# Designing a minibinder against a WYL domain-containing protein

The target is a WYL domain-containing protein from Gemmatimonadaceae.

Target sequence: MNIAICDAIRARRLLRFSYGGYERIVEPHYYGVNTAGHEAVSGWLVGGWSASEPEPGWRMFLVDAMSDVAATADSFEGPREGYNANDPHFVRVYCQLET

Starting binder sequence: KKKFKVNFKKFGGLSKKQQKIFQDFFDKYSDYFKSDEDAEELVEFILTYLGTFDPKTYVNQLVDAVFGFMLVAFGKAPPFKEIKKLLKKIIKEQ

Co-folded model of the target and the binder:
Amino acid sequence: MNIAICDAIRARRLLRFSYGGYERIVEPHYYGVNTAGHEAVSGWLVGGWSASEPEPGWRMFLVDAMSDVAATADSFEGPREGYNANDPHFVRVYCQLET
Amino acid sequence: KKKFKVNFKKFGGLSKKQQKIFQDFFDKYSDYFKSDEDAEELVEFILTYLGTFDPKTYVNQLVDAVFGFMLVAFGKAPPFKEIKKLLKKIIKEQ
């Protein structure tokens, strides 16, 4: 469990990390173990890029593929439309947005 | 050029078209996988997600998860658009 991810979720701060060589800036909504057994963050991508799709929106990132993970000083109001507090793609929750 | 012999019968519910789509991907990216077991692991990962997501609605979530999985498990991953193409083809044949 990465405490910085939980701290960002609880404080409603944007999370920054590197993922496959690209910087990602995300509103972290849900952190836990997914149905494939991988530690993952579900959140809203607000900045940074995949190579093919710069558009904001819902994403799932595997924690083991992240580097340089840090909460930023920026906050978000969350949750975004489409947030599921009982996300069926997770079998275990560590932290999620309180509503 | 290495050719993988993935046992698709173990995964159940895959159509012949889906099996060919996976096999074509493994043939194209054969140097990303060390063994048949690596290729089967990717199939298992993808199918677990397709069984629990509405994949047409959540394809972008799956693309980023698959990309991350390949980086961690295999040390490299193809471009996002190639992973998205694979997933869209598999989803279309469900």

All structures and binding effects described here are predicted by computation; none is measured in a laboratory.

## Around target L62, R24 and A36

Step 1 makes the binder mutations E44D and V72I, and the design ranks higher than the start. In helix 3, V72 rests against target D64 and A65; isoleucine, one carbon larger, keeps both and also reaches target L62. Position 44, in helix 2, has no lasting target contact either way. Extra hydrophobic packing is a plausible explanation, although the mutations are not tested separately. This design becomes the reference, the best so far, on which the next step builds.

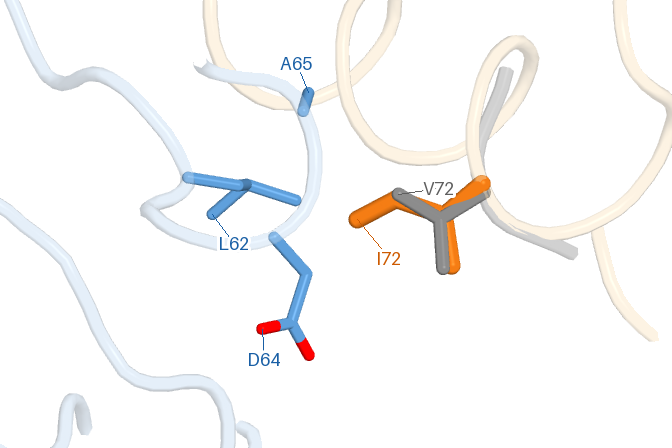
Binder V72I beside target L62, D64 and A65, with the old side chain gray, the new one orange and target residues blue. Here and below, any dashes link polar atoms that lie close in one sampled model; the description keeps to bonds found in a majority of the models.

Step 2 combines T52G and F80E, which together are predicted to be beneficial. In helix 4, F80 lies against target Y22 and R24, whereas glutamate forms a salt bridge with the positively charged R24. At loop position 52, glycine gives up threonine's packing on target T35 and only grazes H89. Charge pairing may help, as may a more flexible loop. Both mutations enter the reference.

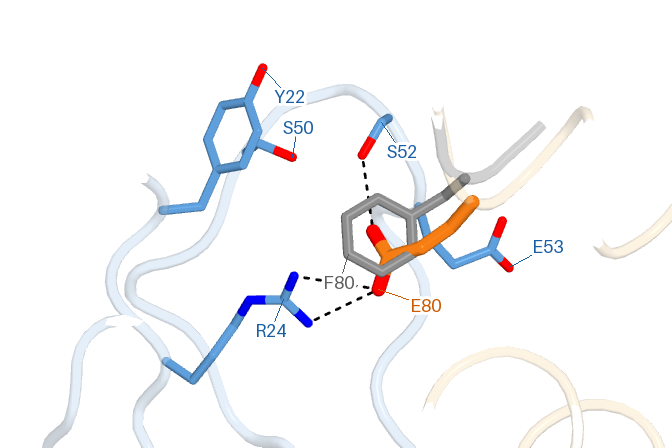
Binder F80E with target Y22, R24, S50, S52 and E53.

Step 3 tries T48L in helix 2, and the ranking is essentially unchanged. Threonine and leucine both sit against target A36, so the larger side chain finds no new partner. The reference keeps T48.

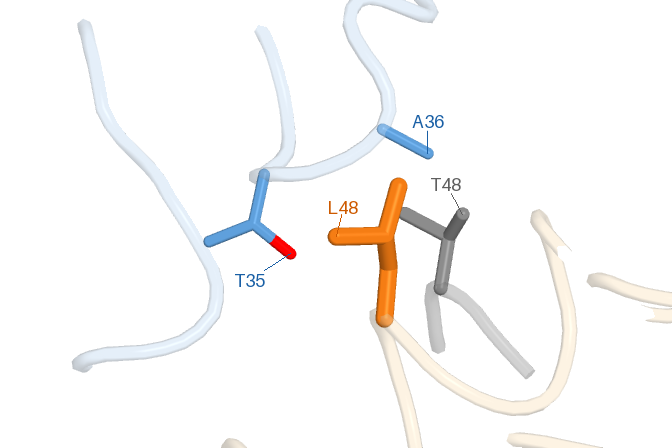
Binder T48L with target T35 and A36.

## Aromatic side chains near target Y19 and H89

With F67E in helix 3, step 4 ranks lower. Phenylalanine covers target Y19 and G20. Glutamate keeps Y19, loses G20 and forms a salt bridge with R24, while binder G68 gains a backbone hydrogen bond to Y19. A charge may be poorly suited here, especially as binder D64 and E80 already pair with R24 in the reference. F67 stays.

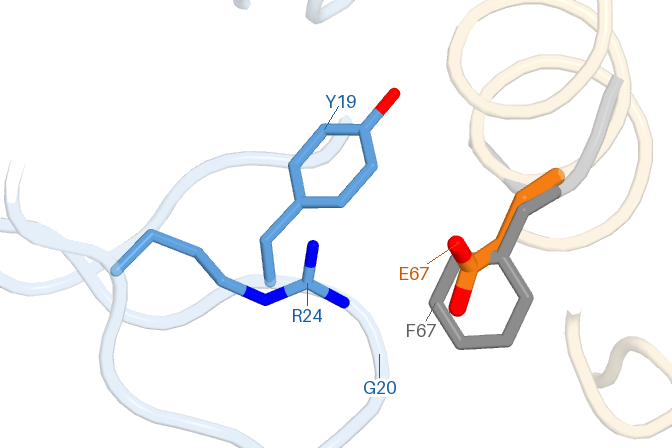
Binder F67E with target Y19, G20 and R24.

Step 5, Y58N in helix 3, is predicted to be neutral. Tyrosine leans on target H89, and the shorter asparagine has no consistent partner on the target, suggesting that this contact contributes little. The reference is unchanged.

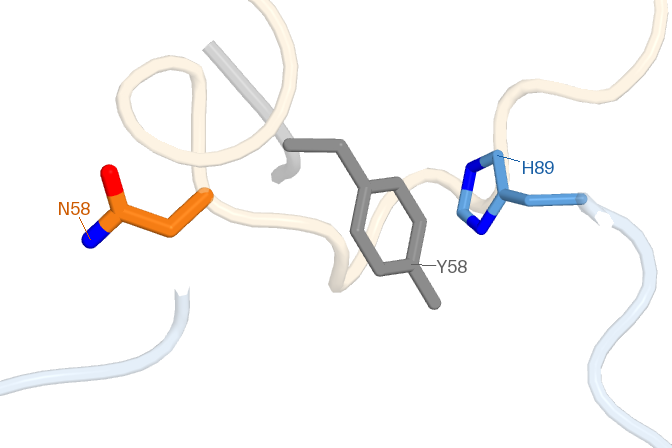
Binder Y58N with target H89.

Step 6 introduces the loop mutation F53Q and ranks level with the reference. Glutamine preserves phenylalanine's contact with target H89 and adds P88, while a salt bridge from binder K84 to target E53 disappears. An aromatic ring seems optional here, and the mutation is not kept.

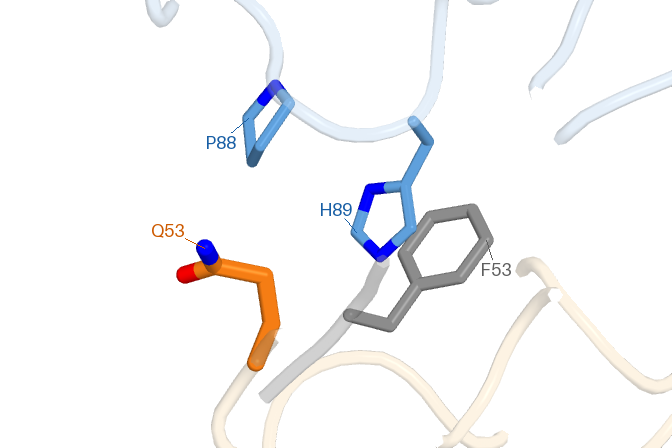
Binder F53Q with target P88 and H89, the old binder laid onto the new pose.

## Binder helix 3 and its neighbors

After F45M and G68N in step 7, the binder is far less likely to bind, by the model. In the reference, F45 of helix 2 packs against target A36, H38 and L62, and G68 of helix 3 just brushes target Y19, L62 and A65. The variant cannot be placed reliably on the target, so its contacts are unknown. Losing the ring, crowding position 68 or both could be responsible. Neither mutation is retained.

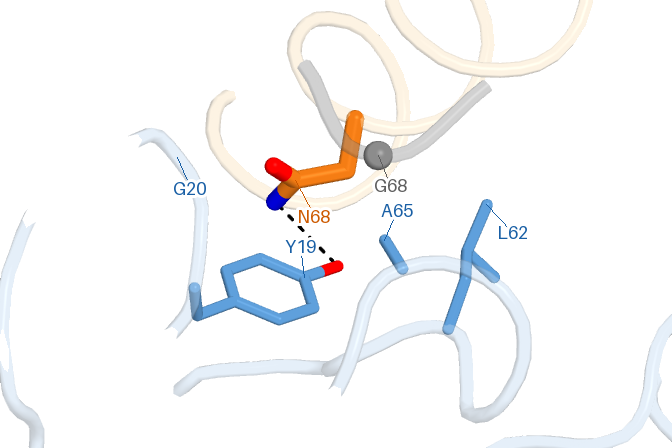
Binder G68N with target Y19, G20, L62 and A65.

Step 8 pairs G68I with E80S and ranks far lower, again without a trustworthy pose. Serine cannot make E80's salt bridge to target R24, but the earlier F80 lacked it too and still docked. Suspicion therefore falls on position 68, enlarged here as in step 7. Glycine, with only a hydrogen for a side chain, may let the helix lie close to the target, though no single mutation confirms this. The reference stands.

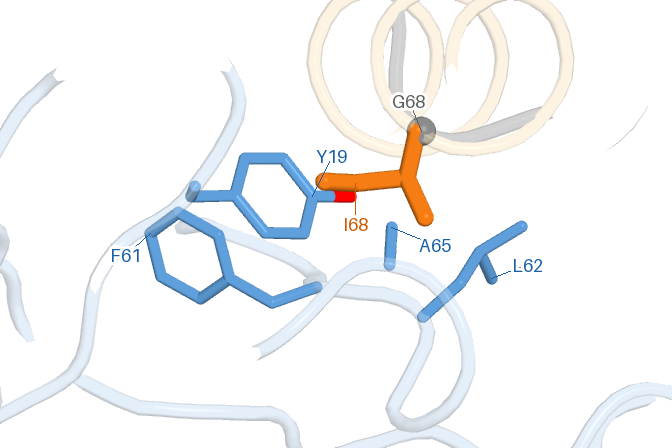
Binder G68I with target Y19, F61, L62 and A65, the variant laid onto the earlier design's pose.

In step 9, Q61E has a neutral predicted effect. Like glutamine, glutamate packs against the target strand residues W58 and R59. It adds a hydrogen bond to target S42 but sits near the like-charged D87, and binder K84 loses its salt bridge. These effects may cancel, and Q61 remains.

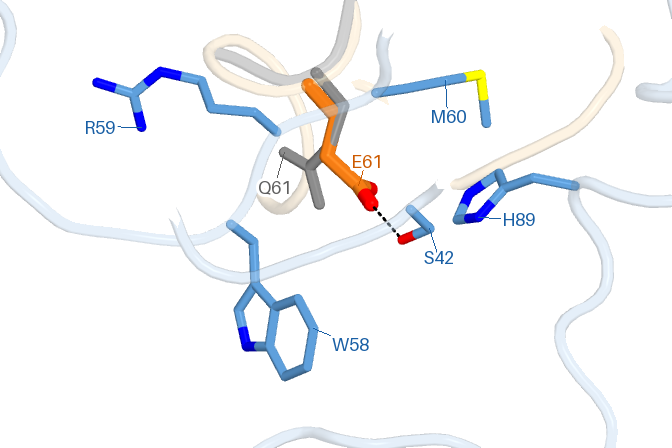
Binder Q61E with target S42, W58, R59, M60 and H89.

Step 10 brings D64L and F67Q together and ranks about the same. Binder D64 forms salt bridges with target R24 and R59; leucine packs against those arginines instead, keeping the contact with F61 and the backbone hydrogen bond to Y19. Q67 only skims the Y19 and G20 surface that phenylalanine covers, and binder Q61 gains a backbone hydrogen bond with target M60. New contacts may offset lost ones, but neither mutation is adopted.

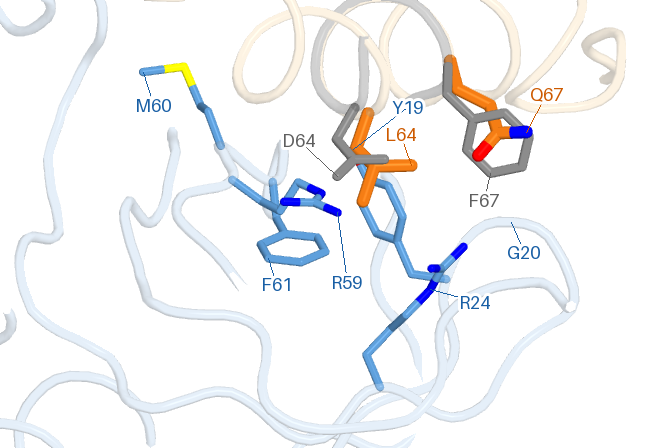
Binder D64L and F67Q with target Y19, G20, R24, R59, M60 and F61.

The mutations of step 11, G52R and F67Y, are predicted to be deleterious. Tyrosine covers target Y19 and G20 just as phenylalanine does. Arginine packs against target T35, where glycine only grazes H89. The contacts do not explain the drop, although a bulky, charged residue might disturb the loop. Both mutations are discarded.

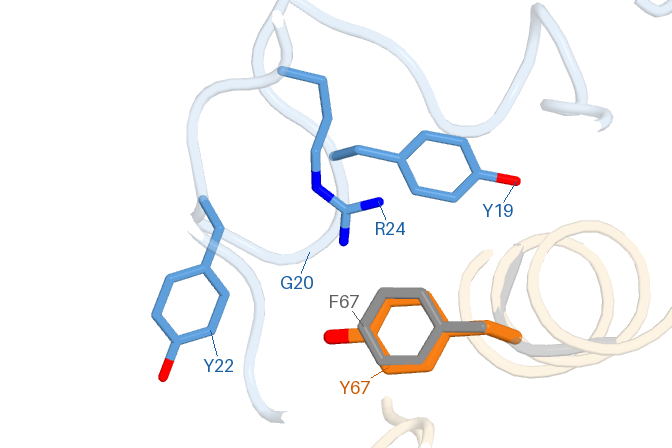
Binder F67Y with target Y19, G20, Y22 and R24.

Step 12 tests Y58F and N60H, with no appreciable change in rank. Without its hydroxyl, the ring at 58 makes only a faint contact with target H89, consistent with the tolerance in step 5. Histidine at 60 rests on target R59, as asparagine does. The reference stays as it is.

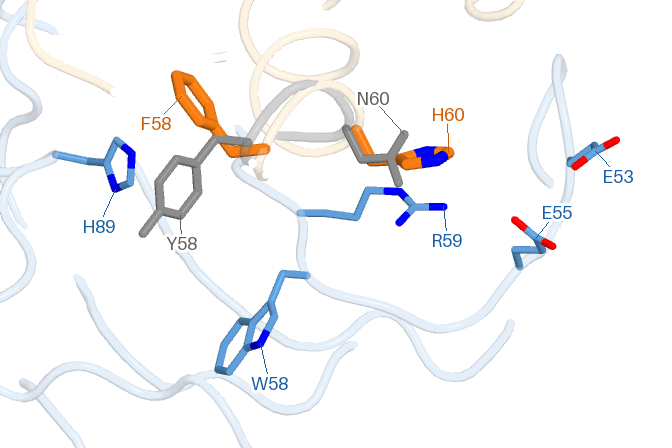
Binder N60H and Y58F with target E53, E55, W58, R59 and H89.

Step 13 combines Q61E with F67Y and is predicted to be neutral. Position 61 still packs against target W58 and R59, and position 67 against Y19 and G20. Since Q61E alone is neutral, tyrosine appears acceptable at 67, which points to G52R as the likelier problem in step 11. Neither mutation is carried forward.

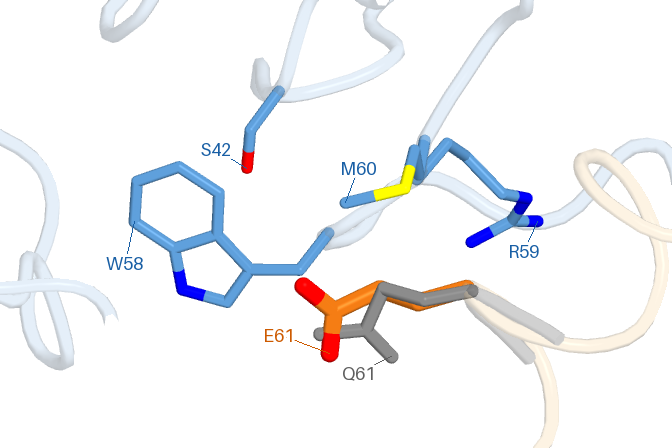
Binder Q61E with target S42, W58, R59 and M60.

Step 14, I72Q, makes the design less likely to bind, by the model. Isoleucine touches target L62, D64 and A65, whereas glutamine keeps only D64. The lost partners are both nonpolar, so this single mutation suggests that the patch prefers a hydrophobic side chain. I72 stays.

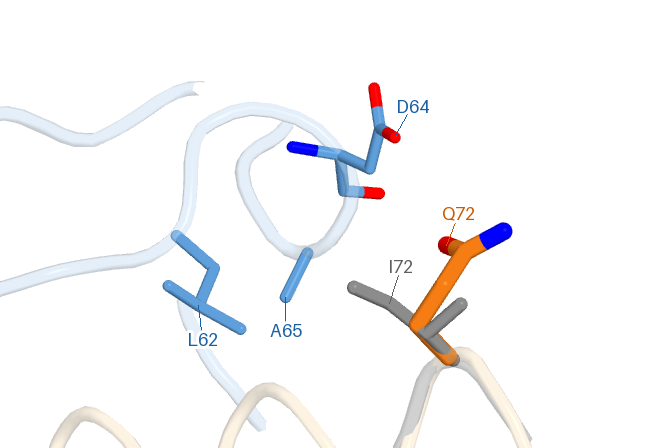
Binder I72Q with target L62, D64 and A65.

Carrying N60E and D64L, the step 15 design ranks lower. Leucine again trades the salt bridges to target R24 and R59 for packing. E60 makes only glancing contact with target W58 and R59, where asparagine packs on R59, and binder K84 loses its salt bridge. D64L is tolerated in step 10, so N60E or the combination may be at fault; an acid near an arginine does not guarantee a salt bridge. The reference keeps N60 and D64.

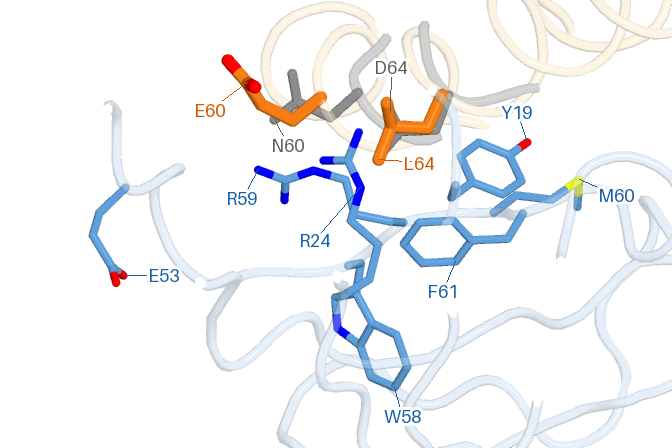
Binder D64L and N60E with target Y19, R24, E53, W58, R59, M60 and F61.

## Around target M60, A36 and H38

Step 16 makes Y49F in helix 2, and the result is more likely to bind, by the model. Both rings pack against target N34, A36 and M60, but phenylalanine lacks the hydroxyl that hydrogen-bonds to N34. Binder K84 also loses its salt bridge, so the gain comes despite lost polar contacts. Perhaps the hydroxyl's bond does not repay the cost of shedding water beside nonpolar A36 and M60. F49 joins the reference.

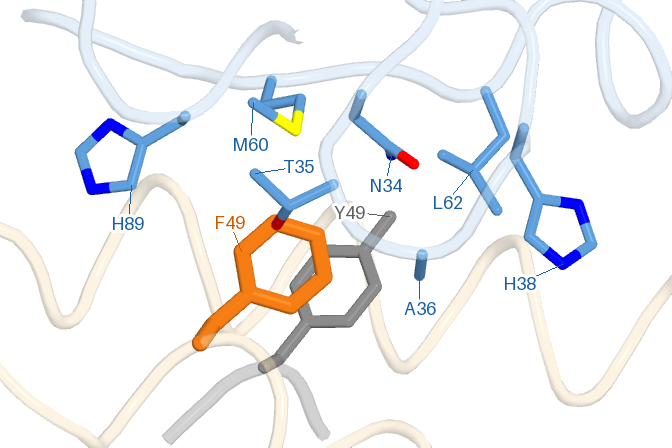
Binder Y49F with target N34, T35, A36, H38, M60, L62 and H89.

In step 17, A65M and I72M leave the ranking about where it is. Methionine at 72 keeps all of isoleucine's partners, in line with a hydrophobic preference. At binder position 65, methionine still packs on target M60 and reaches L62, but alanine's backbone hydrogen bond with M60 is lost, as is binder F49's contact with M60. Binder F53 gains target P88, and K84 regains its salt bridge. The exchange seems even, and neither mutation is kept.

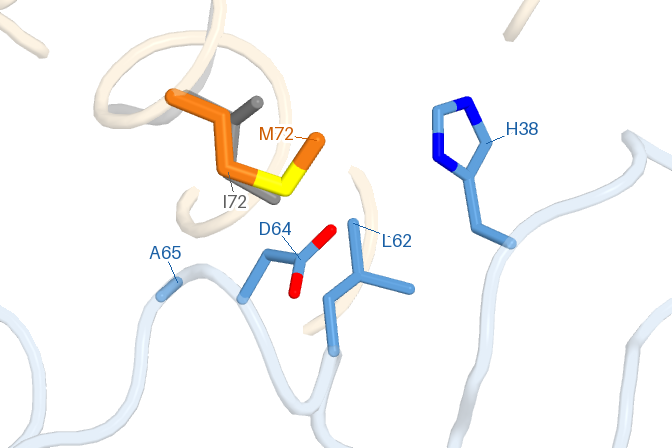
Binder I72M with target H38, L62, D64 and A65.

Step 18 applies T48S and Q94N, a pair predicted to be neutral. Serine retains threonine's packing against target T35 and A36 and adds a backbone hydrogen bond to T35. Position 94, at the binder's C terminus, has no persistent target contact in either form. As in step 3, position 48 looks permissive, and the reference is unchanged.

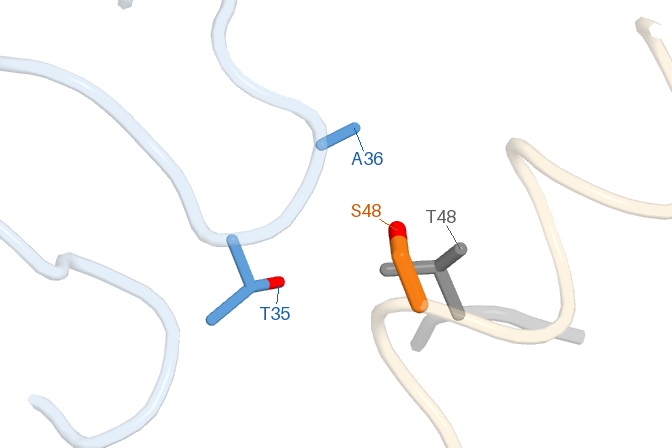
Binder T48S with target T35 and A36.

Step 19 introduces Q19K and F69L and ranks lower. Binder position 19, in helix 1, makes no stable target contact before or after. Leucine at 69 still meets target H38, while binder F49 loses target A36 and F53 gains P88. The aromatic ring may fit H38 better or brace neighboring side chains, but an effect of Q19K cannot be excluded. Neither mutation is retained.

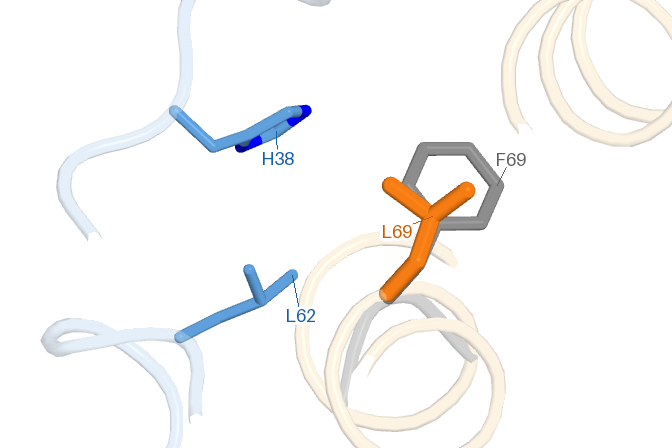
Binder F69L with target H38 and L62.

## What this target wants from a binder

The best design is the reference from step 16, carrying E44D, Y49F, T52G, V72I and F80E. It ranks far higher than the start, and its interface is predicted with confidence.

Final binder sequence: KKKFKVNFKKFGGLSKKQQKIFQDFFDKYSDYFKSDEDAEELVDFILTFLGGFDPKTYVNQLVDAVFGFMLIAFGKAPPEKEIKKLLKKIIKEQ

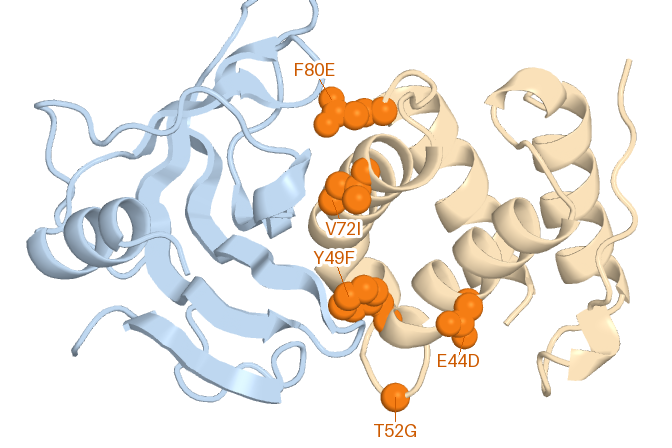
The whole final complex, with the target pale blue, the binder pale orange and side chains that differ from the start as orange spheres.

The predictions favor a hydrophobic face built from binder helices 2 and 3. Single mutations give the clearest guidance: phenylalanine over tyrosine at 49, against target N34, A36 and M60; a nonpolar side chain such as isoleucine at 72, against target L62 and A65; and no glutamate at 67, where an aromatic ring covers target Y19 and G20. Paired mutations suggest keeping F45 and F69 against target H38, and above all leaving glycine at 68.

Around this face, the best design pairs binder D64 with target R24 and R59, and E80 with R24, though the aspartate can be replaced in at least one combination. Backbone hydrogen bonds link binder D64 to target Y19 and binder A65 to target M60. Positions 48, 53, 58 and 61 tolerate the substitutions tried.

The predictions argue against added bulk at 68, glutamine at 72 and, less certainly, arginine at 52 or glutamate at 60. Here, well-fitted nonpolar packing appears to be a better guide to predicted binding than an extra hydrogen bond or salt bridge.